Researcher: The target is a FlgN family protein from Burkholderia: MTRKEAFSRMLAGLEADRSRCEELRGLLEQQFDAALRRDGSLLMAAGSAIRALVQALGTSHEARRQCARVLAAPKRPASMSELCALLRGAARDALTLEWQSFDALMCECRRLNQRNATVLMSQFEIVQRVLHGESDTYVHP

The starting binder is an antibody Fv: VH: QVQLVQSGAEVKKPGASVKVSCKAFGYTFIDYSIHWVRQAPGQGLEWVGWISSELGYANYAQKFQGRVTMTRDTSISTAYMELSRLRSDDTAVYYCARYDSPTRGLDIWGQGTMVTVSS VL: DIQMTQSPSSVSASVGDRVTIACRASESIGSRLNWYQQRPGKAPQLLIYAASNLQSGVPSRFSGSGSGTDFTLTINSLQPEDFATYYCQQTRRFRLTFGGGTKLEIK

Co-folded model of the target and the binder:
Amino acid sequence: MTRKEAFSRMLAGLEADRSRCEELRGLLEQQFDAALRRDGSLLMAAGSAIRALVQALGTSHEARRQCARVLAAPKRPASMSELCALLRGAARDALTLEWQSFDALMCECRRLNQRNATVLMSQFEIVQRVLHGESDTYVHP
Amino acid sequence: QVQLVQSGAEVKKPGASVKVSCKAFGYTFIDYSIHWVRQAPGQGLEWVGWISSELGYANYAQKFQGRVTMTRDTSISTAYMELSRLRSDDTAVYYCARYDSPTRGLDIWGQGTMVTVSS
Amino acid sequence: DIQMTQSPSSVSASVGDRVTIACRASESIGSRLNWYQQRPGKAPQLLIYAASNLQSGVPSRFSGSGSGTDFTLTINSLQPEDFATYYCQQTRRFRLTFGGGTKLEIK
Repeated sequence: MTRKEAFSRMLAGLEADRSRCEELRGLLEQQFDAALRRDGSLLMAAGSAIRALVQALGTSHEARRQCARVLAAPKRPASMSELCALLRGAARDALTLEWQSFDALMCECRRLNQRNATVLMSQFEIVQRVLHGESDTYVHP
Repeated sequence: QVQLVQSGAEVKKPGASVKVSCKAFGYTFIDYSIHWVRQAPGQGLEWVGWISSELGYANYAQKFQGRVTMTRDTSISTAYMELSRLRSDDTAVYYCARYDSPTRGLDIWGQGTMVTVSS
Repeated sequence: DIQMTQSPSSVSASVGDRVTIACRASESIGSRLNWYQQRPGKAPQLLIYAASNLQSGVPSRFSGSGSGTDFTLTINSLQPEDFATYYCQQTRRFRLTFGGGTKLEIK
């Protein structure tokens, strides 16, 4: 695989992953709405679709790592910023723009996922207390 | 002086191919990319694609995918655009332009190359 | 791809007039918008970059403003050499796109 081919695959992969993150953001919002409405059917559907997208993002991440090795060789950059800095001109700028767009969406998706997990965990904790009662609540940290 | 100098006008028949050259002067060729933009008579500017001078990677507008090829020769600081299976609606002036950065965009333009496609 | 819409498509004006040209992007592009001037028979030239910065050698009667999706080019006190076609263009994505152009004609 040439440096040109590695760059082409990396750029195309980041474009696809940005689109995947846009879809993932939408699904995370649907999951939140379904959780608030206690719509179990929608929760199951959203959860399944989310897992499929996360798996696709993981596979794409592995492919990106391979392209990064070729593009950076013999150097071993510690970050995408360092990788982009090894390129010149518009190639550097194009990869930088796509990476920054993707990274921003990933950060947003992580934040939404944590919000959703908190809501779902709160429901779990409430149910556990009702079913088992409060045990040993007189000890405080 | 920083400039881009393009090859001369071309007259072609439908179905033929054309290859336009763009030679860079006064700057380090591999530090910038070259974009190609065309303008049909009386019409607006239309982006065709770009090539990385460093890598030789090219990306094309969807409309031209499969008919355009962009290449470069770093030893003579020259970029090329080849358009195949020409049609009469490919008649246009074809510009090359240097891409400086997302901030400045296309800062230096070649003089243009008229390509006429007629039966 | 990001669609760029210019208005008006043409405008007639006299020397000394003030002219405003609008450009709208189909999605937010921040300040990554350029303006080009193209005189008849000539290649386009960069006029304004990053929405509001004048390219070296551009007279101060030109100004640009806007961010996000809505942008304007203003020409104060038109001169004979300003009768040309003006194009906006986004640099937010690596696949560049142009507006349809605005032809500025002498009245």

Where does it sit?

Modeller: Mainly on the target's N-terminal helix and a loop and helix running from R88 onward. Binder residues carry VH or VL, numbered sequentially along each chain; unprefixed residues are the target's. All structures and outcomes here are computed predictions, not measurements. Each variant is compared with the reference, the best design so far.

Researcher: What about VH D31T + VH S33F + VH L55Q? The aspartate forms a salt bridge with R88, the serine touches A90, and the leucine lies against R3 and F7.

Modeller: It ranks far lower, with no reliable pose. Lost charge pairing, crowding at A90 or poorer hydrophobic packing could each contribute.

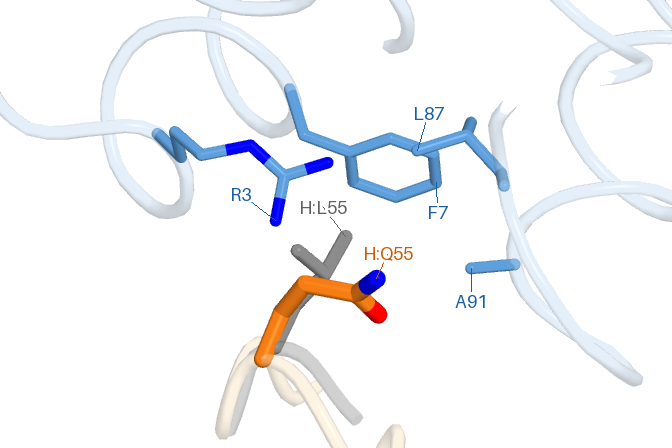
VH L55Q overlaid on the reference pose, with the old side chain gray, the new orange, and target R3, F7, L87 and A91 blue. Only one of the repeated predictions is pictured each time, with dashes for its possible hydrogen bonds; some don't hold up in repeat predictions, and the text doesn't count them.

Researcher: And VH I30E + VH Y57M? The isoleucine rests on R88; the tyrosine covers F7, S8 and L11.

Modeller: Predicted binding is much weaker, and the binder's placement is uncertain. The edits aren't separated, so neither can be blamed alone.

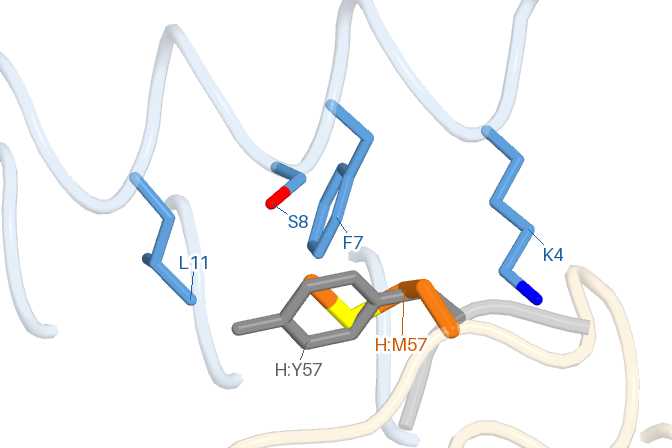
VH Y57M with target K4, F7, S8 and L11.

Researcher: VH D31T + VH G56P changes the aspartate paired with R88 and a glycine that grazes K4. What happens?

Modeller: Computed binding drops sharply, leaving no dependable contacts. Threonine cannot keep the salt bridge, and proline may distort CDR-H2.

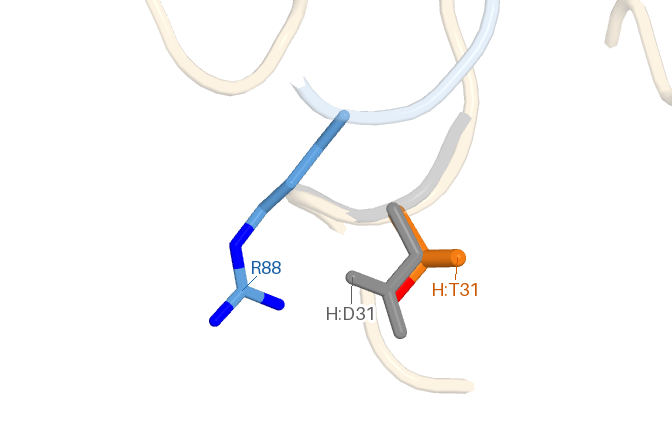
VH D31T on the reference pose, beside target R88.

Researcher: How does VH I30W + VH E54W + VH Y99E fare? The isoleucine touches R88, the glutamate pairs with R3 and hydrogen-bonds to R88's backbone, and the tyrosine meets A90.

Modeller: It is predicted to bind far worse. No clear pose emerges, but two bulky rings may fit poorly around R88, and the pairing with R3 is forfeited.

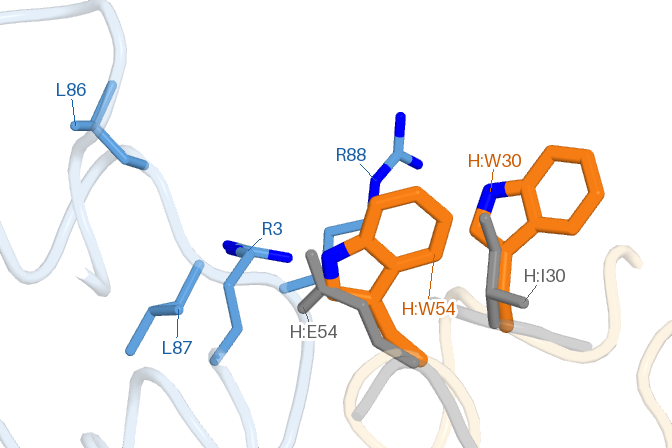
VH E54W + VH I30W on the reference pose, with target R3, L86, L87 and R88.

Researcher: Consider VH S33L + VH W50F + VL R95H. The serine contacts A90, the tryptophan spans A90, A91 and A94, and the arginine pairs with E15.

Modeller: That ranks much lower, without a trustworthy pose. Resizing both VH side chains may spoil the fit against the alanines, while mostly neutral histidine is probably a poor partner for E15.

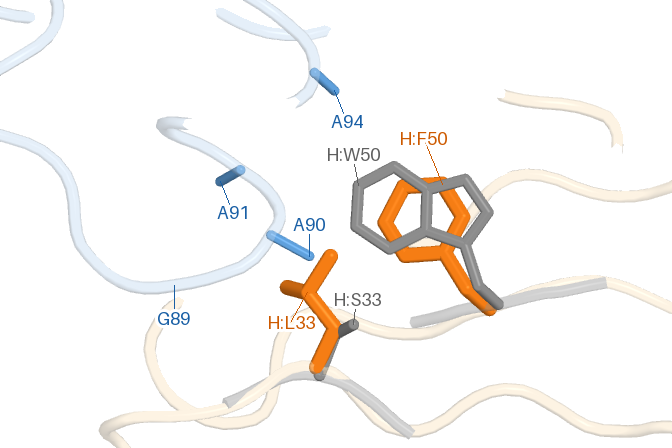
VH W50F + VH S33L on the reference pose, with target G89, A90, A91 and A94.

Researcher: What of VH D31T + VH S101R, replacing R88's salt-bridge partner and a serine just reaching D93?

Modeller: Predicted binding is far weaker, and the pose is unresolved. Arginine could in principle pair with D93, but it may lack room or fail to offset the lost bridge.

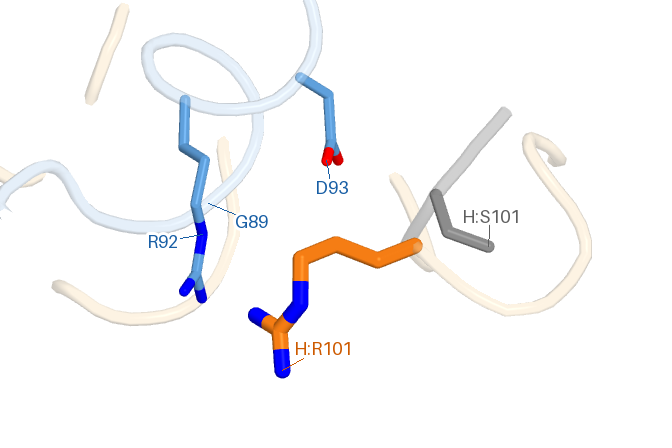
VH S101R on the reference pose, with target G89, R92 and D93.

Researcher: And VH S33P + VH Y57E, at the serine on A90 and the tyrosine over F7, S8 and L11?

Modeller: Computed binding goes down steeply, with no convincing placement. Proline may strain CDR-H1, and glutamate probably suits that largely hydrophobic patch poorly.

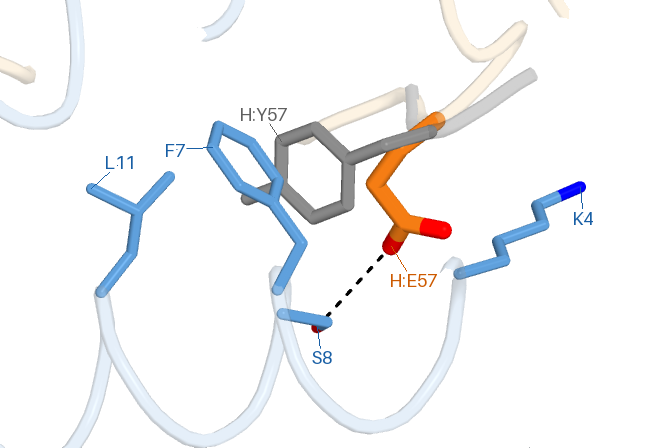
VH Y57E with target K4, F7, S8 and L11.

Researcher: VH W50M + VH L55E replaces the tryptophan on the alanines and the leucine on R3 and F7. The result?

Modeller: It ranks far lower. Without a credible pose I can only infer that losing the broad ring, or putting charge beside F7, outweighs any attraction to R3.

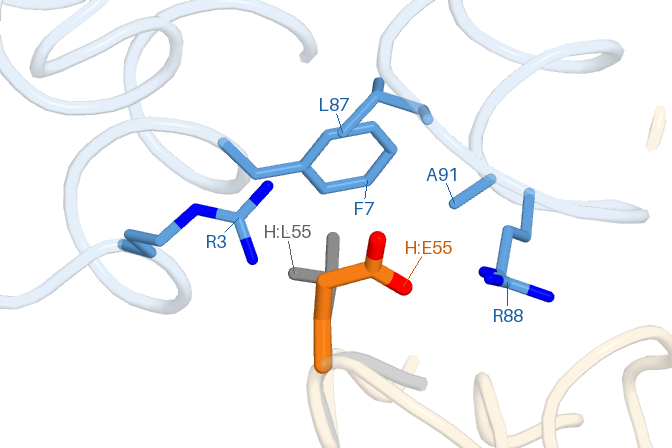
VH L55E on the reference pose, with target R3, F7, L87, R88 and A91.

Researcher: How about VH E54K + VH Y99G + VL R93S? The glutamate engages R3 and R88, the tyrosine touches A90, and the arginine hydrogen-bonds to target S101 near the like-charged R18.

Modeller: It is predicted to bind much worse, with no settled pose. Lysine likely repels R3 and R88, and glycine gives up packing, which together may swamp any relief near R18.

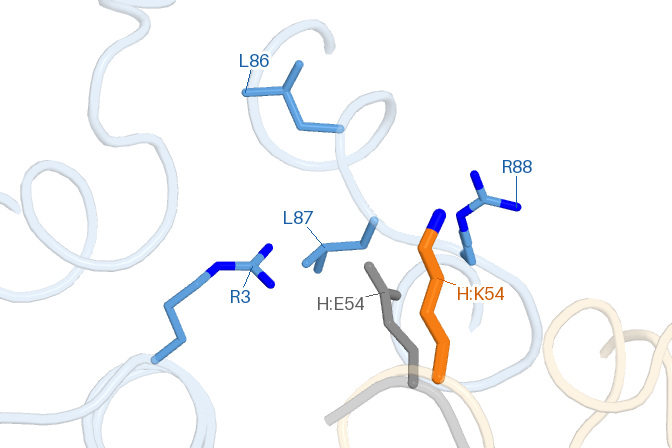
VH E54K on the reference pose, with target R3, L86, L87 and R88.

Researcher: And VH I30T + VL T91L? The isoleucine lies against R88; the threonine skims L97.

Modeller: Predicted binding is essentially unchanged, so the starting design stays the reference. VH T30 only brushes R88, and VL L91 remains marginal at L97. VH Y99 gains contact with D93 while VH W50 loses A94. Close packing from VH position 30 seems dispensable.

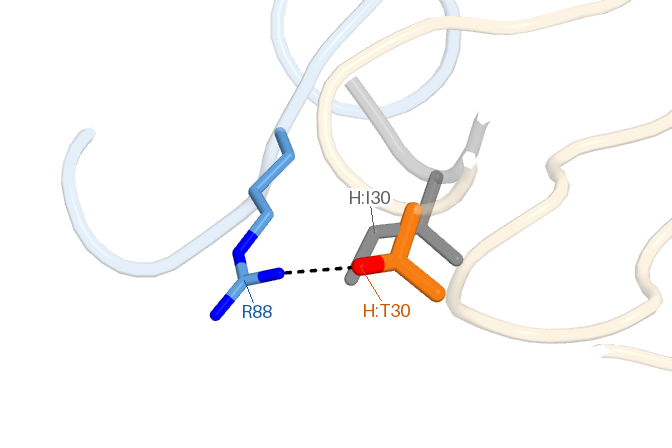
VH I30T beside target R88.

Researcher: Where does VH S33V + VH S101Y + VL R95Y land? The first serine touches A90, the second grazes D93, and the arginine forms a salt bridge with E15.

Modeller: It ranks far below the reference, and its pose is too uncertain to give contacts. Branched valine and bulky tyrosine may crowd the spaces the serines occupy, and an uncharged ring at VL position 95 cannot keep the bridge to E15.

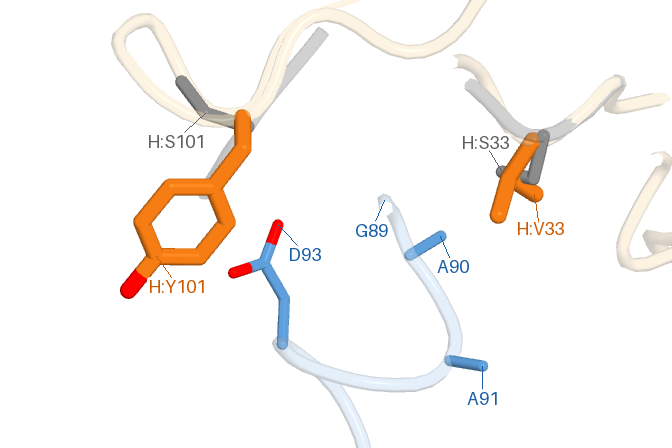
VH S101Y + VH S33V on the reference pose, with target G89, A90, A91 and D93.

Researcher: What about VH Y57A + VH P102D? The tyrosine covers F7, S8 and L11; the proline sits against D93 and L97.

Modeller: This ranks far higher and becomes the reference, with both edits carried forward. VH A57 keeps only F7, and VH D102 has no stable target contact. Elsewhere, VH W50 reaches F7, VH E54 forms a salt bridge with R88, and VH Y99 hydrogen-bonds to D93. The edited residues' own contacts don't explain the gain; perhaps replacing proline lets CDR-H3 settle differently.

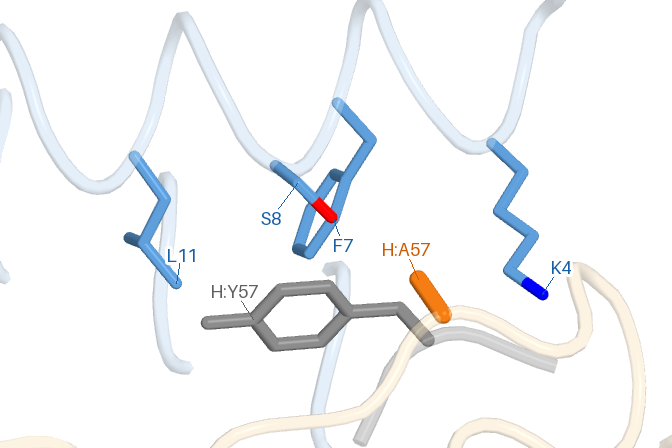
VH Y57A with target K4, F7, S8 and L11.

Researcher: And VH E54S + VH S101Y? The glutamate now lies against R88, pairs with its charge and hydrogen-bonds to its backbone, while the serine hydrogen-bonds to D93.

Modeller: Computed binding falls a long way, and no reliable pose remains. Serine is uncharged and probably too short to hold R88 as glutamate does, while tyrosine may not fit beside D93.

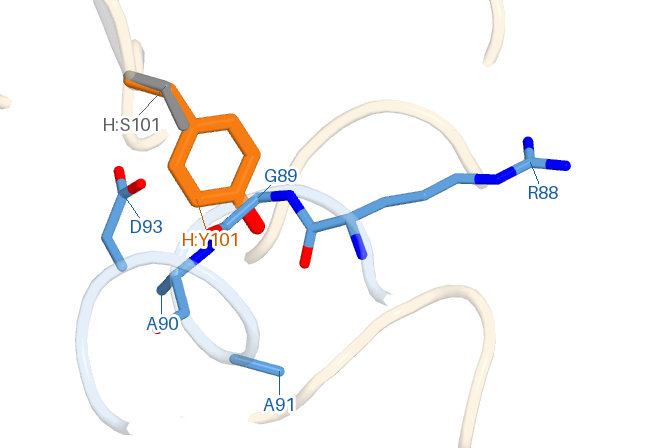
VH S101Y on the reference pose, with target R88, G89, A90, A91 and D93.

Researcher: How does VH A57Y + VL R32Y + VL F94V compare? The alanine touches F7, the arginine rests on L97, and the phenylalanine contacts L11, E15, A94 and E98.

Modeller: Predicted binding is stronger, and all three edits pass into the new reference. VH Y57 again covers F7, S8 and L11, while VL Y32 makes no lasting contact. VL V94 sits against A90, D93 and A94. VH E54 regains its salt bridge with R3, and VH S101 hydrogen-bonds to G89's backbone. Against that, VH W50 loses F7 and A94, and VL R92 loses a hydrogen bond to target S101. The smaller valine may fit the helix around A94 more snugly, and the restored ring may help, but their shares can't be separated.

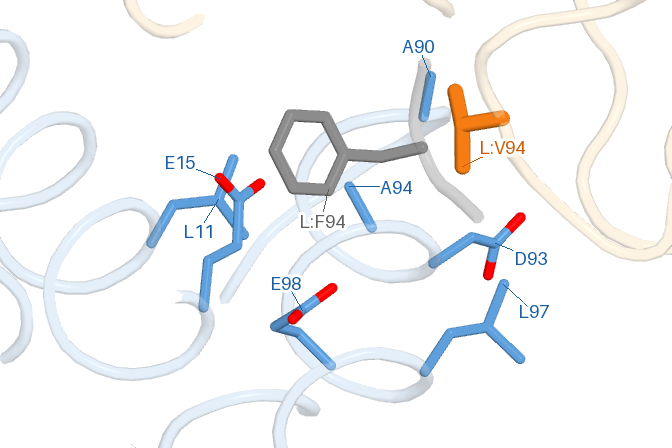
VL F94V with target L11, E15, A90, D93, A94, L97 and E98.

Researcher: What happens with VH I30D + VH E54W? The isoleucine lies on R88, and the glutamate bridges to both R3 and R88 while hydrogen-bonding to R88's backbone.

Modeller: The variant is predicted to bind far worse. VH D30 only skims R88. VH W54 lies against R3, L87 and R88, but makes neither the salt bridges nor the backbone hydrogen bond. Packing alone seems a poor substitute between these arginines, and an acid at VH position 30 doesn't take over the pairing.

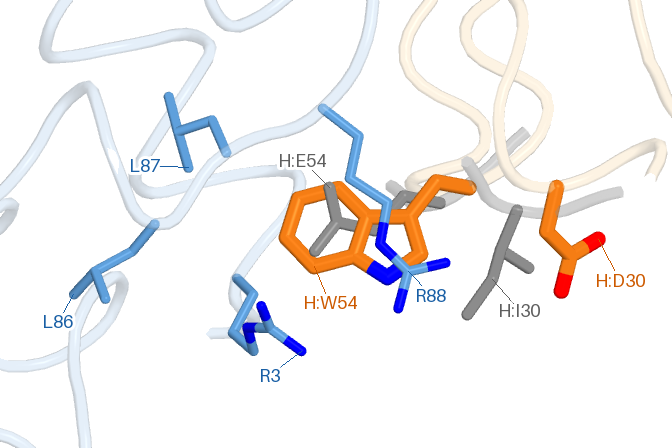
VH E54W + VH I30D with target R3, L86, L87 and R88.

Researcher: And VH W50F + VH G56E + VH Y57A? The tryptophan covers A90 and A91, the glycine grazes K4, and the tyrosine spans F7, S8 and L11.

Modeller: It ranks much lower. VH F50 keeps only A90, VH E56 makes a backbone hydrogen bond with K4, and VH A57 touches K4 and F7. VH N59 reaches L11 and VL R92 bonds to target S101 again, but VL R93 comes close to the like-charged R18. VH E54 loses its bridge to R3, and VL V94 leaves A90 and D93. Since VH Y57A also appears in a much improved variant, the smaller ring at VH position 50 or the loss of glycine's flexibility is the likelier cause, though the context differs.

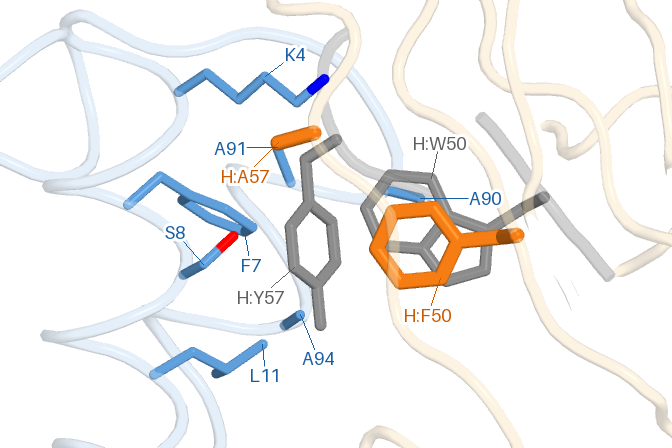
VH Y57A + VH W50F with target K4, F7, S8, L11, A90, A91 and A94.

Researcher: Which design ranks highest overall?

Modeller: The one carrying VH P102D + VL R32Y + VL F94V, with VH position 57 back at tyrosine. It ranks far above the start, and its interface is confidently predicted: VH: QVQLVQSGAEVKKPGASVKVSCKAFGYTFIDYSIHWVRQAPGQGLEWVGWISSELGYANYAQKFQGRVTMTRDTSISTAYMELSRLRSDDTAVYYCARYDSDTRGLDIWGQGTMVTVSS VL: DIQMTQSPSSVSASVGDRVTIACRASESIGSYLNWYQQRPGKAPQLLIYAASNLQSGVPSRFSGSGSGTDFTLTINSLQPEDFATYYCQQTRRVRLTFGGGTKLEIK

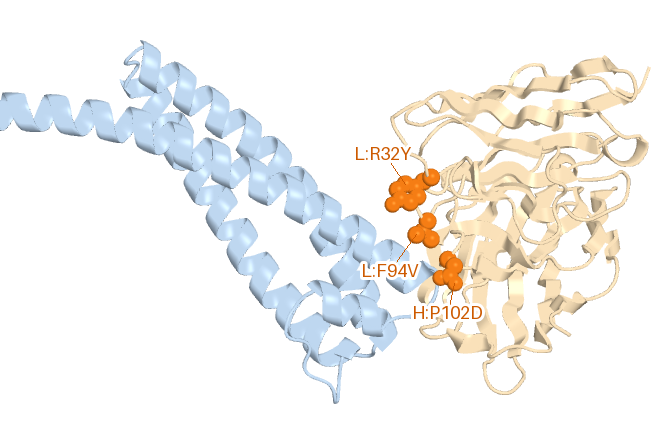
The whole final complex, with the target pale blue, the binder pale orange, and the side chains that differ from the start as orange spheres.

Researcher: So what does this target want from a binder?

Modeller: The predictions favor acids facing its arginines: VH D31 at R88, and VH E54 between R3 and R88. Along G89 to A94 they favor small hydrogen-bonding side chains at VH S33 and VH S101, aromatic rings at VH W50 and VH Y99, and a compact hydrophobic one at VL V94. VH L55 and VH Y57 cover the patch around F7, although alanine is tolerated at VH position 57 in one setting. VH D102 and VL Y32 accompany gains without steady contacts of their own.

They disfavor variants that remove the acid at VH position 31 or 54, enlarge either serine, shrink VH W50, or put charge against F7. Every variant combines edits, so these preferences for single positions remain inferences.